Editing a nanobody against a Rieske domain-containing protein

The target is a Rieske domain-containing protein from unclassified Euryarchaeota, possibly a single domain of it: MTSTTEVGLGGVDEFPEGEMRHVEHMGYDLLLVKLGGRFYALDDACTVSWAMLSEGALDPEGRAVVCTQCKSAFDLETGKPKSGPAKFPLTVYETHVVGGEVIVNFVY

The starting nanobody, numbered sequentially along its chain, is: QVQLVESGGGMVQPGGSLRLSCAASGFTISKYPMSWVRRAPGKGPEWVSSISDYEDYTLYADSVKGRFTISRDNAKNTLYLQMNSLKPEDTALYYCAKAERIGHRYKIDWGQGTQVTVSS

Predicted starting complex, target first:
């Protein structure tokens, strides 16, 4: 049985377009990305190198985050590797906006 | 109890070769993704190479591709890193790492490391 909790991360206006932000919640490392006016929430640890993806690069055209260490690219919507050495996906969390606030549904 | 013990480090001249070993106990090495990670003096960890628990697919950082080869011997429960054409920038403490996905976390078990020094 999975558990869920909603995590409020601040107002939508507090996030610049293209920002990648590390968020710690309940001892887990999460990545929050604003791209194309949408929010994406994923695990922040690369599945190959375990480096924080929030410290990597955003590929806005490919809608992907790129690890600084192994250069794996992960799709922001699905968490699946698109290129590079990774074979395992990141967990993707639902996001939505309620009353101008960014909410992540953290599943654990 | 998971244990990882690295060995085979040492001092070598540029262009030389070393073979690192990582003896594993407390788990079956072929059942988990395994990695080599290094720390150069004054730097954070740098991923070097991985071998998957799945068809022995091997992965390398660009800085070592073509020079290093990761492998494992399932009968000896041992991971290897063959390092050829060594350069001074390869100088680092080399760690063996085991990763296990537990829920949506990674549990990483590390060895204590073996020192590789490449200098003239």

All structures and binding outcomes here are computed predictions, and none comes from a measurement.

The first candidate, A99I/R105L/Y106H, ranks worse than the start. In the binder's CDR3 loop, it enlarges an alanine, removes a positive charge and swaps an aromatic ring. Neither design can be placed reliably on the target, so contacts cannot explain the result. The start remains the baseline.

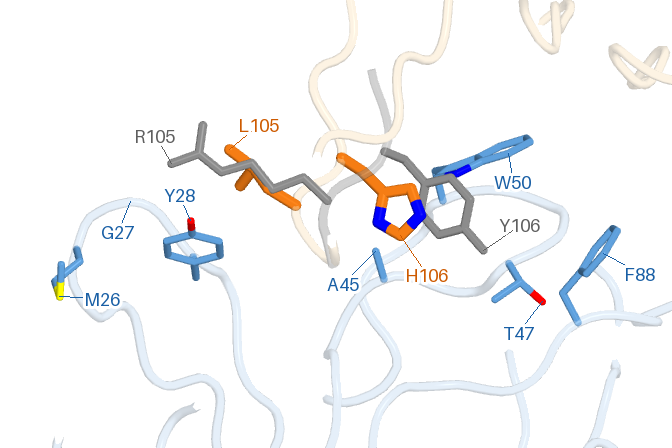
Binder edits Y106H and R105L near target Tyr28, Thr47 and Trp50, with old side chains gray, new ones orange and target residues blue. Here and below, any dashes link polar atoms that lie close in one sampled model; the text goes by what most predictions agree on, which may be fewer bonds.

S52N/Y57D/G103R is predicted to bind better and becomes the baseline. The nanobody now has a defined pose, with Asp57 in CDR2 forming a salt bridge to target Lys87. Binder Asn52 and Arg103 make no consistent contact. The charge pair may help to position the binder, but the three edits' effects cannot be separated.

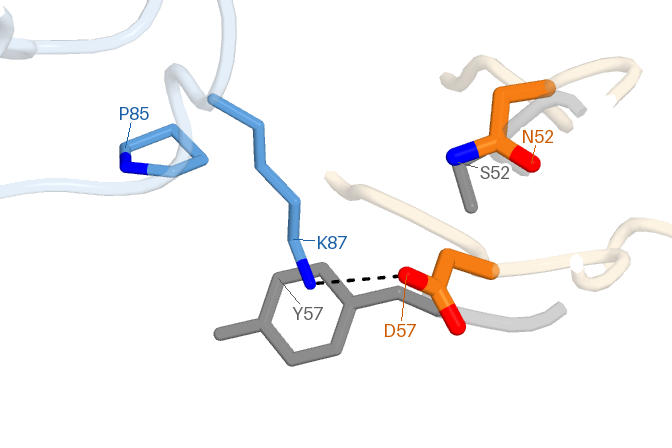
Y57D and S52N, with target Pro85 and Lys87.

S50I/R105Y/Y106E is computed to be unfavorable and is dropped. In the baseline, binder Ser50 grazes target Val48, Arg105 lies against target Gly27 and Tyr28, and Tyr106 rests on target Thr47 and Trp50. The candidate has no dependable pose. One possible cost is putting a carboxylate where an aromatic ring covered the tryptophan.

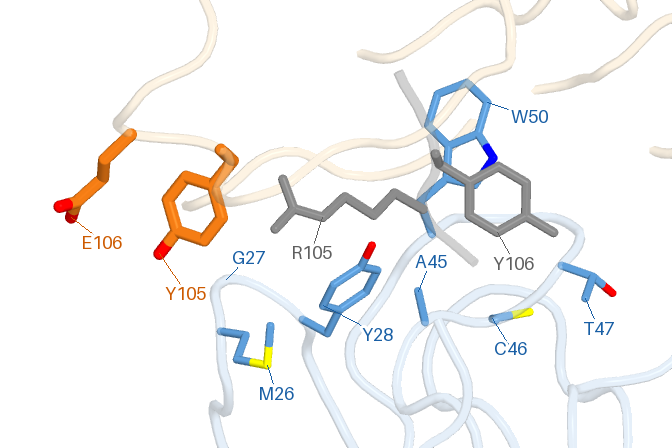
R105Y and Y106E laid onto the earlier pose, near target Gly27, Tyr28, Thr47 and Trp50.

D57E/R101K ranks about the same, and the baseline stays. Both edits preserve charge. The longer Glu57 still pairs with target Lys87. In CDR3, Arg101 had a salt bridge to target Asp43 and a hydrogen bond to target Thr91, whereas Lys101 here only brushes target Pro89 and Thr91, at no apparent net cost.

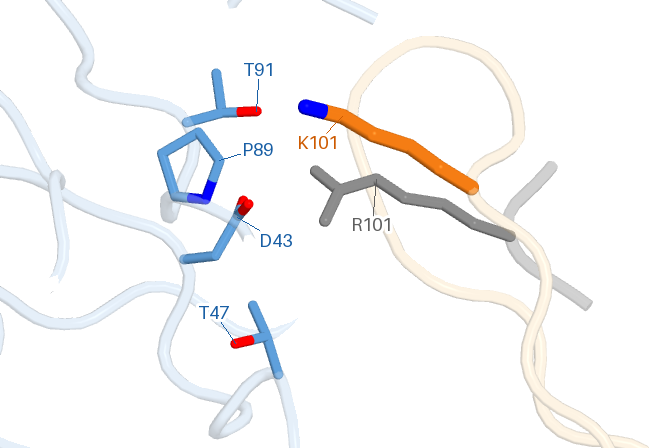
R101K, with target Asp43, Pro89 and Thr91.

D57G/Y106L is predicted to be harmless but no improvement, and is not carried forward. Binder Leu106 covers target Thr47 and Trp50 as tyrosine did, suggesting that an aliphatic side chain can serve there. The salt bridge to target Lys87 disappears, as does binder His104's contact with target Tyr28. Perhaps in compensation, binder Arg101 gains a hydrogen bond to the backbone of target Pro89, and binder Trp110 meets target Trp50.

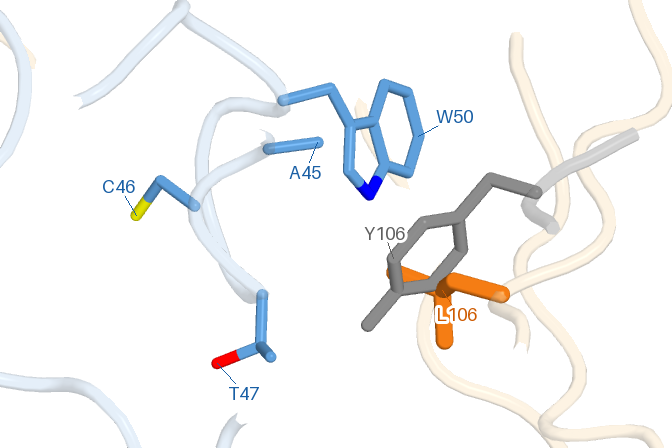
Y106L, with target Ala45, Thr47 and Trp50.

With L59I/A99V/H104F/R105E, predicted affinity is far lower, so the baseline holds. Binder Leu59 had fitted against target Val48 and Pro85, and Ala99 against target Trp50. Binder His104 had a hydrogen bond to the backbone of target Val107, which a phenylalanine side chain cannot make, and R105E reverses a charge beside target Gly27 and Tyr28. The new pose is uncertain, and any of these edits could contribute.

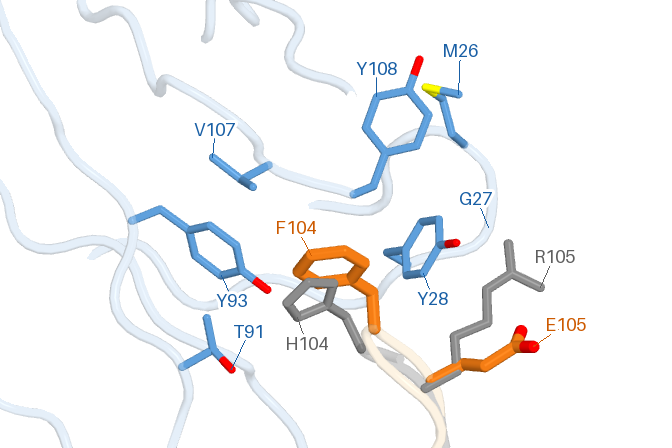
H104F and R105E, with target Gly27, Tyr28, Val107 and Tyr108.

S50G/L59N/I108F ranks worse and is set aside. It trims binder Ser50, puts a polar amide where Leu59 met the nonpolar target Val48 and Pro85, and enlarges Ile108 next to target Trp50. Poorer hydrophobic packing is plausible, though there is no reliable pose to confirm it.

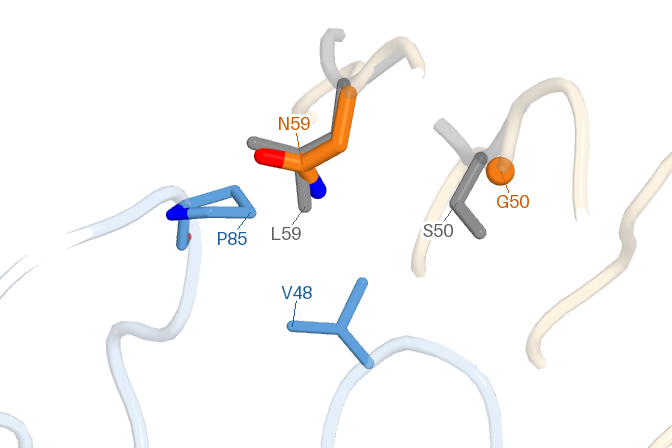
L59N and S50G, with target Val48 and Pro85.

S35W/L59V/Y106I is predicted to bind worse and is not kept. The small Ser35 in CDR1 sits directly against target Trp50, where a tryptophan may not fit. The other edits shrink binder side chains that touch target Val48 and Trp50. With the candidate's placement unresolved, crowding is only one possible explanation.

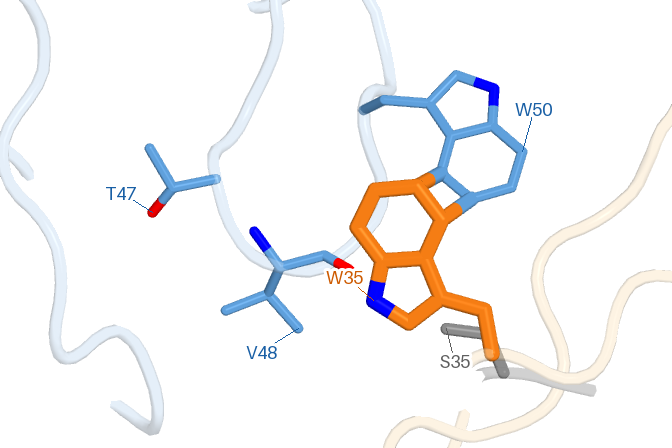
S35W, with target Thr47, Val48 and Trp50.

L59Y/R101T is predicted to be harmful, leaving the baseline unchanged. Tyrosine adds bulk where binder Leu59 met target Val48 and Pro85, and a short, neutral threonine cannot reproduce binder Arg101's salt bridge to target Asp43. No clear pose emerges to show which matters more.

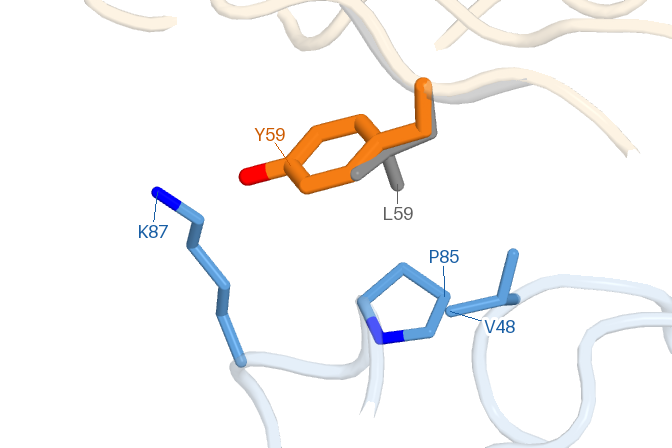
L59Y laid onto the earlier pose, near target Val48, Pro85 and Lys87.

I29F/R101K/H104G is computed to be favorable, and all three edits are carried forward. Binder His104 had leaned on target Tyr28, Val107 and Tyr108, while Gly104 makes a backbone-to-backbone hydrogen bond with target Asp29. Its CDR3 neighbors adjust: Arg103 takes over the contact with target Tyr28, and Arg105 forms a salt bridge with target Glu24. This time binder Lys101 keeps the bridge to target Asp43, and Phe29 in CDR1 has no lasting contact. Glycine's flexibility may let the loop settle differently, although that edit is not tested alone.

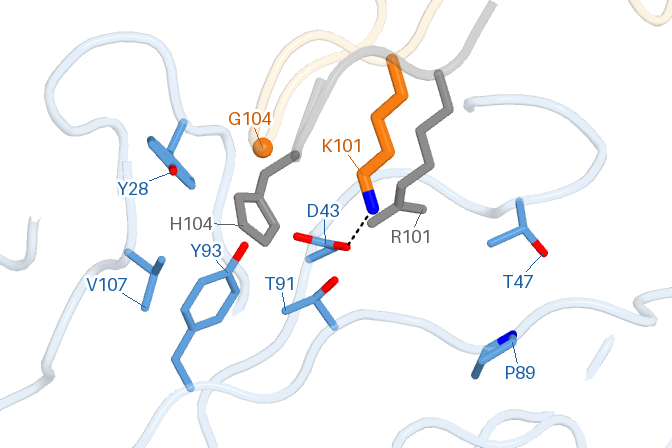
H104G and R101K, with target Tyr28, Asp43, Thr91 and Val107.

S35W/L59M/R103F/G104F ranks far worse and is discarded. Besides altering binder Leu59, it puts large rings in place of Ser35 beside target Trp50, Arg103 beside target Tyr28 and Tyr108, and Gly104 beside target Asp29. The complex cannot be modelled with confidence, but crowding and a less adaptable CDR3 backbone are both reasonable suspects.

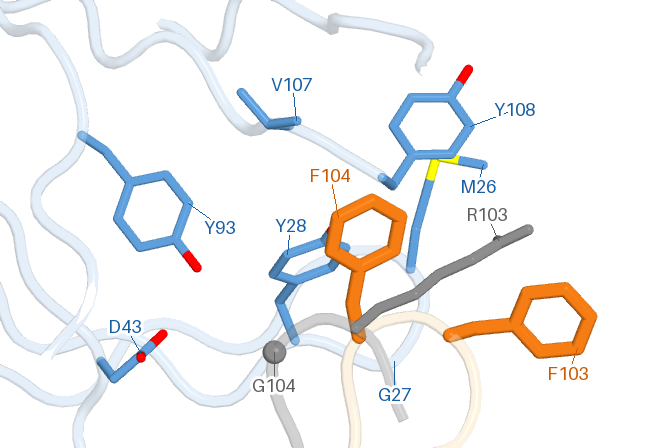
G104F and R103F laid onto the earlier pose, near target Tyr28, Val107 and Tyr108.

S35Y/Y106G is predicted to bind far worse, and the baseline stands. Both positions flank target Trp50. One edit adds a ring where serine fitted, and the other removes the ring that covered target Ala45 and Trp50. This may spoil the pocket around the tryptophan from two sides, though the resulting pose is unreliable.

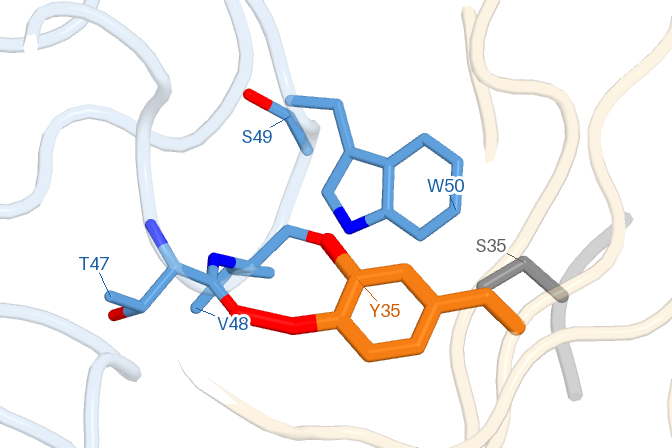
S35Y, with target Thr47, Val48, Ser49 and Trp50.

Predicted affinity is lower for D57Q/L59I/G104K, which is not adopted. The neutral Gln57 only skims target Lys87, while Ile59 preserves the contacts with target Val48 and Pro85. Binder Lys104 trades the backbone hydrogen bond to target Asp29 for contact with target Tyr28, Phe106 and Tyr108, and binder Arg105 loses its packing against target Glu24 and Asp29. The new contacts apparently do not repay the lost ones.

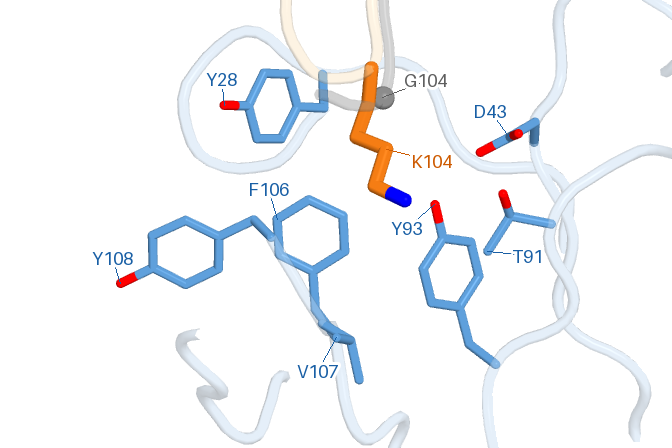
G104K, with target Tyr28, Phe106 and Tyr108.

D53E/E55G ranks better and becomes the baseline. Neither CDR2 position touches the target consistently before or after, so contacts do not explain the gain. Removing a negative charge or loosening the loop might act indirectly.

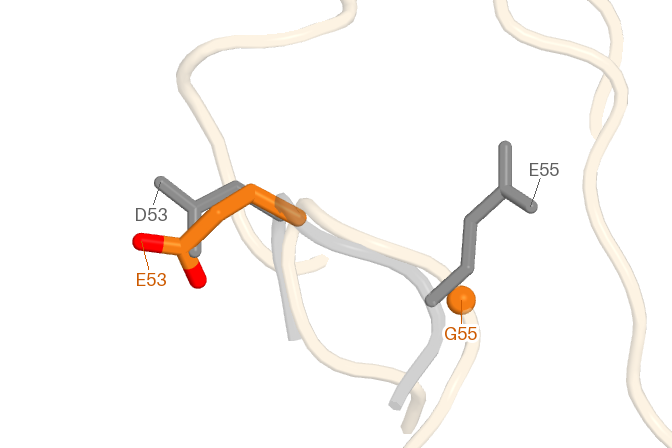
D53E and E55G, with no target residue close enough to draw.

Y54S/T58P/I102V/K107D is predicted to be helpful and is carried forward. In CDR3, Val102 lightly touches target Gly27, just as isoleucine did, and the other three positions have no stable contact. Proline could stiffen CDR2, and K107D makes the binder more negative, but the interface offers no direct explanation.

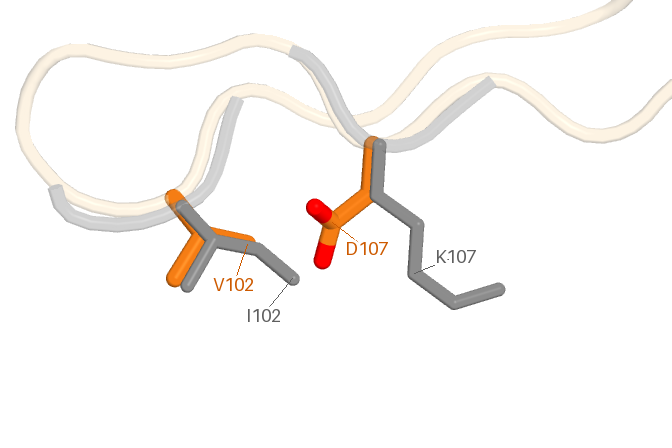
I102V and K107D, with no target residue near enough to appear.

K31S/P58I/A99G is computed to be strongly unfavorable and is dropped. Binder positions 31 and 58 make no steady contact in either design. Without alanine's methyl group, Gly99 scarcely reaches target Trp50. Other CDR3 interactions also vanish: the hydrogen bonds from Lys101 to target Thr91 and from Gly104 to target Asp29, and the salt bridge from Arg105 to target Glu24. Binder Ala99 may brace the loop, though the other edits could also matter.

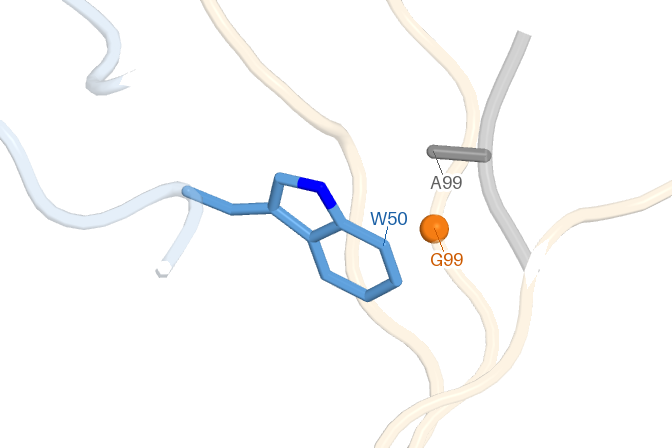
A99G, with target Trp50.

G104K/Y106H/I108M ranks far worse and is not kept. The pose shifts, with binder Lys104 lying against target Gly27 and Tyr28 and binder Arg103 taking over the backbone bond to target Asp29. Binder His106 leaves target Ala45 and Trp50 and merely grazes Glu24 and Asp29. Target Trp50 still meets binder position 108 and gains Val37 and Val102, but loses Ala99. Binder Pro45 also loses its hydrogen bond to target Gln69, and Leu59 its contact with target Val48. The rearranged interface seems a poor substitute.

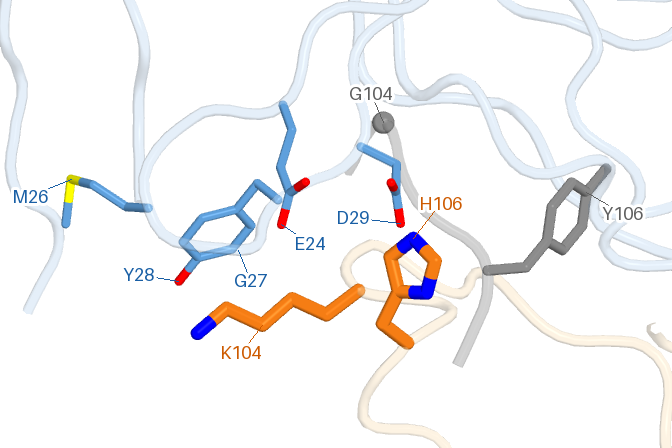
G104K and Y106H, with the old binder laid onto the new pose, near target Glu24, Gly27, Tyr28 and Asp29.

The best design combines S52N/Y57D/G103R, I29F/R101K/H104G, D53E/E55G and Y54S/T58P/I102V/K107D. It ranks far better than the start, and its interface is predicted with moderate confidence.

Its sequence is: QVQLVESGGGMVQPGGSLRLSCAASGFTFSKYPMSWVRRAPGKGPEWVSSINESGDDPLYADSVKGRFTISRDNAKNTLYLQMNSLKPEDTALYYCAKAEKVRGRYDIDWGQGTQVTVSS

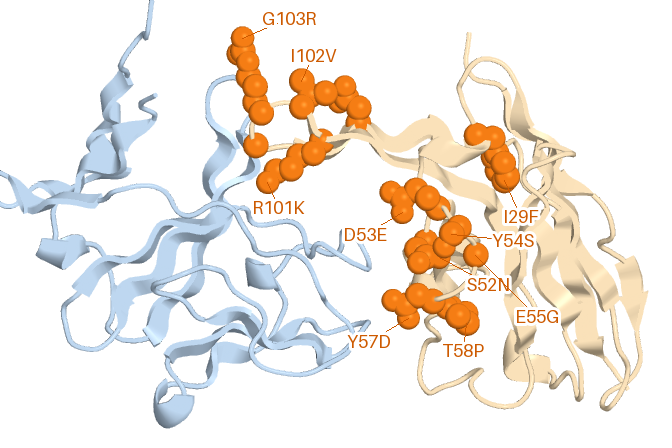
The final complex, with the target pale blue, the binder pale orange and side chains that differ from the start as orange spheres.

The predictions favor a binder that encloses target Trp50, using small side chains at Ser35, Ala97 and Ala99 and larger hydrophobic ones at Tyr106, Ile108 and Trp110. Leucine appears tolerable at 106. Nearby, binder Leu59 covers target Val48 and Pro85. In the framework, Trp47 lies across target Val48, Ser49, Gln69 and Cys70, and the backbones of Pro45 and Trp47 hydrogen bond to target Gln69.

Around this core, the favored design matches charges: binder Lys101 with target Asp43, Arg105 with target Glu24 and Asp29, and Asp57 with target Lys87, although that last pair can be lost without net cost in one candidate. Glycine at binder position 104 bonds to the backbone of target Asp29, while Arg103 rests on target Tyr28.

Because the edits come in groups, the warnings are inferences. The predictions argue against large rings at binder positions 35 and 104, lysine at 104, a short neutral residue at 101, glycine, histidine or glutamate at 106, and replacing Leu59, Ala99 or Arg105.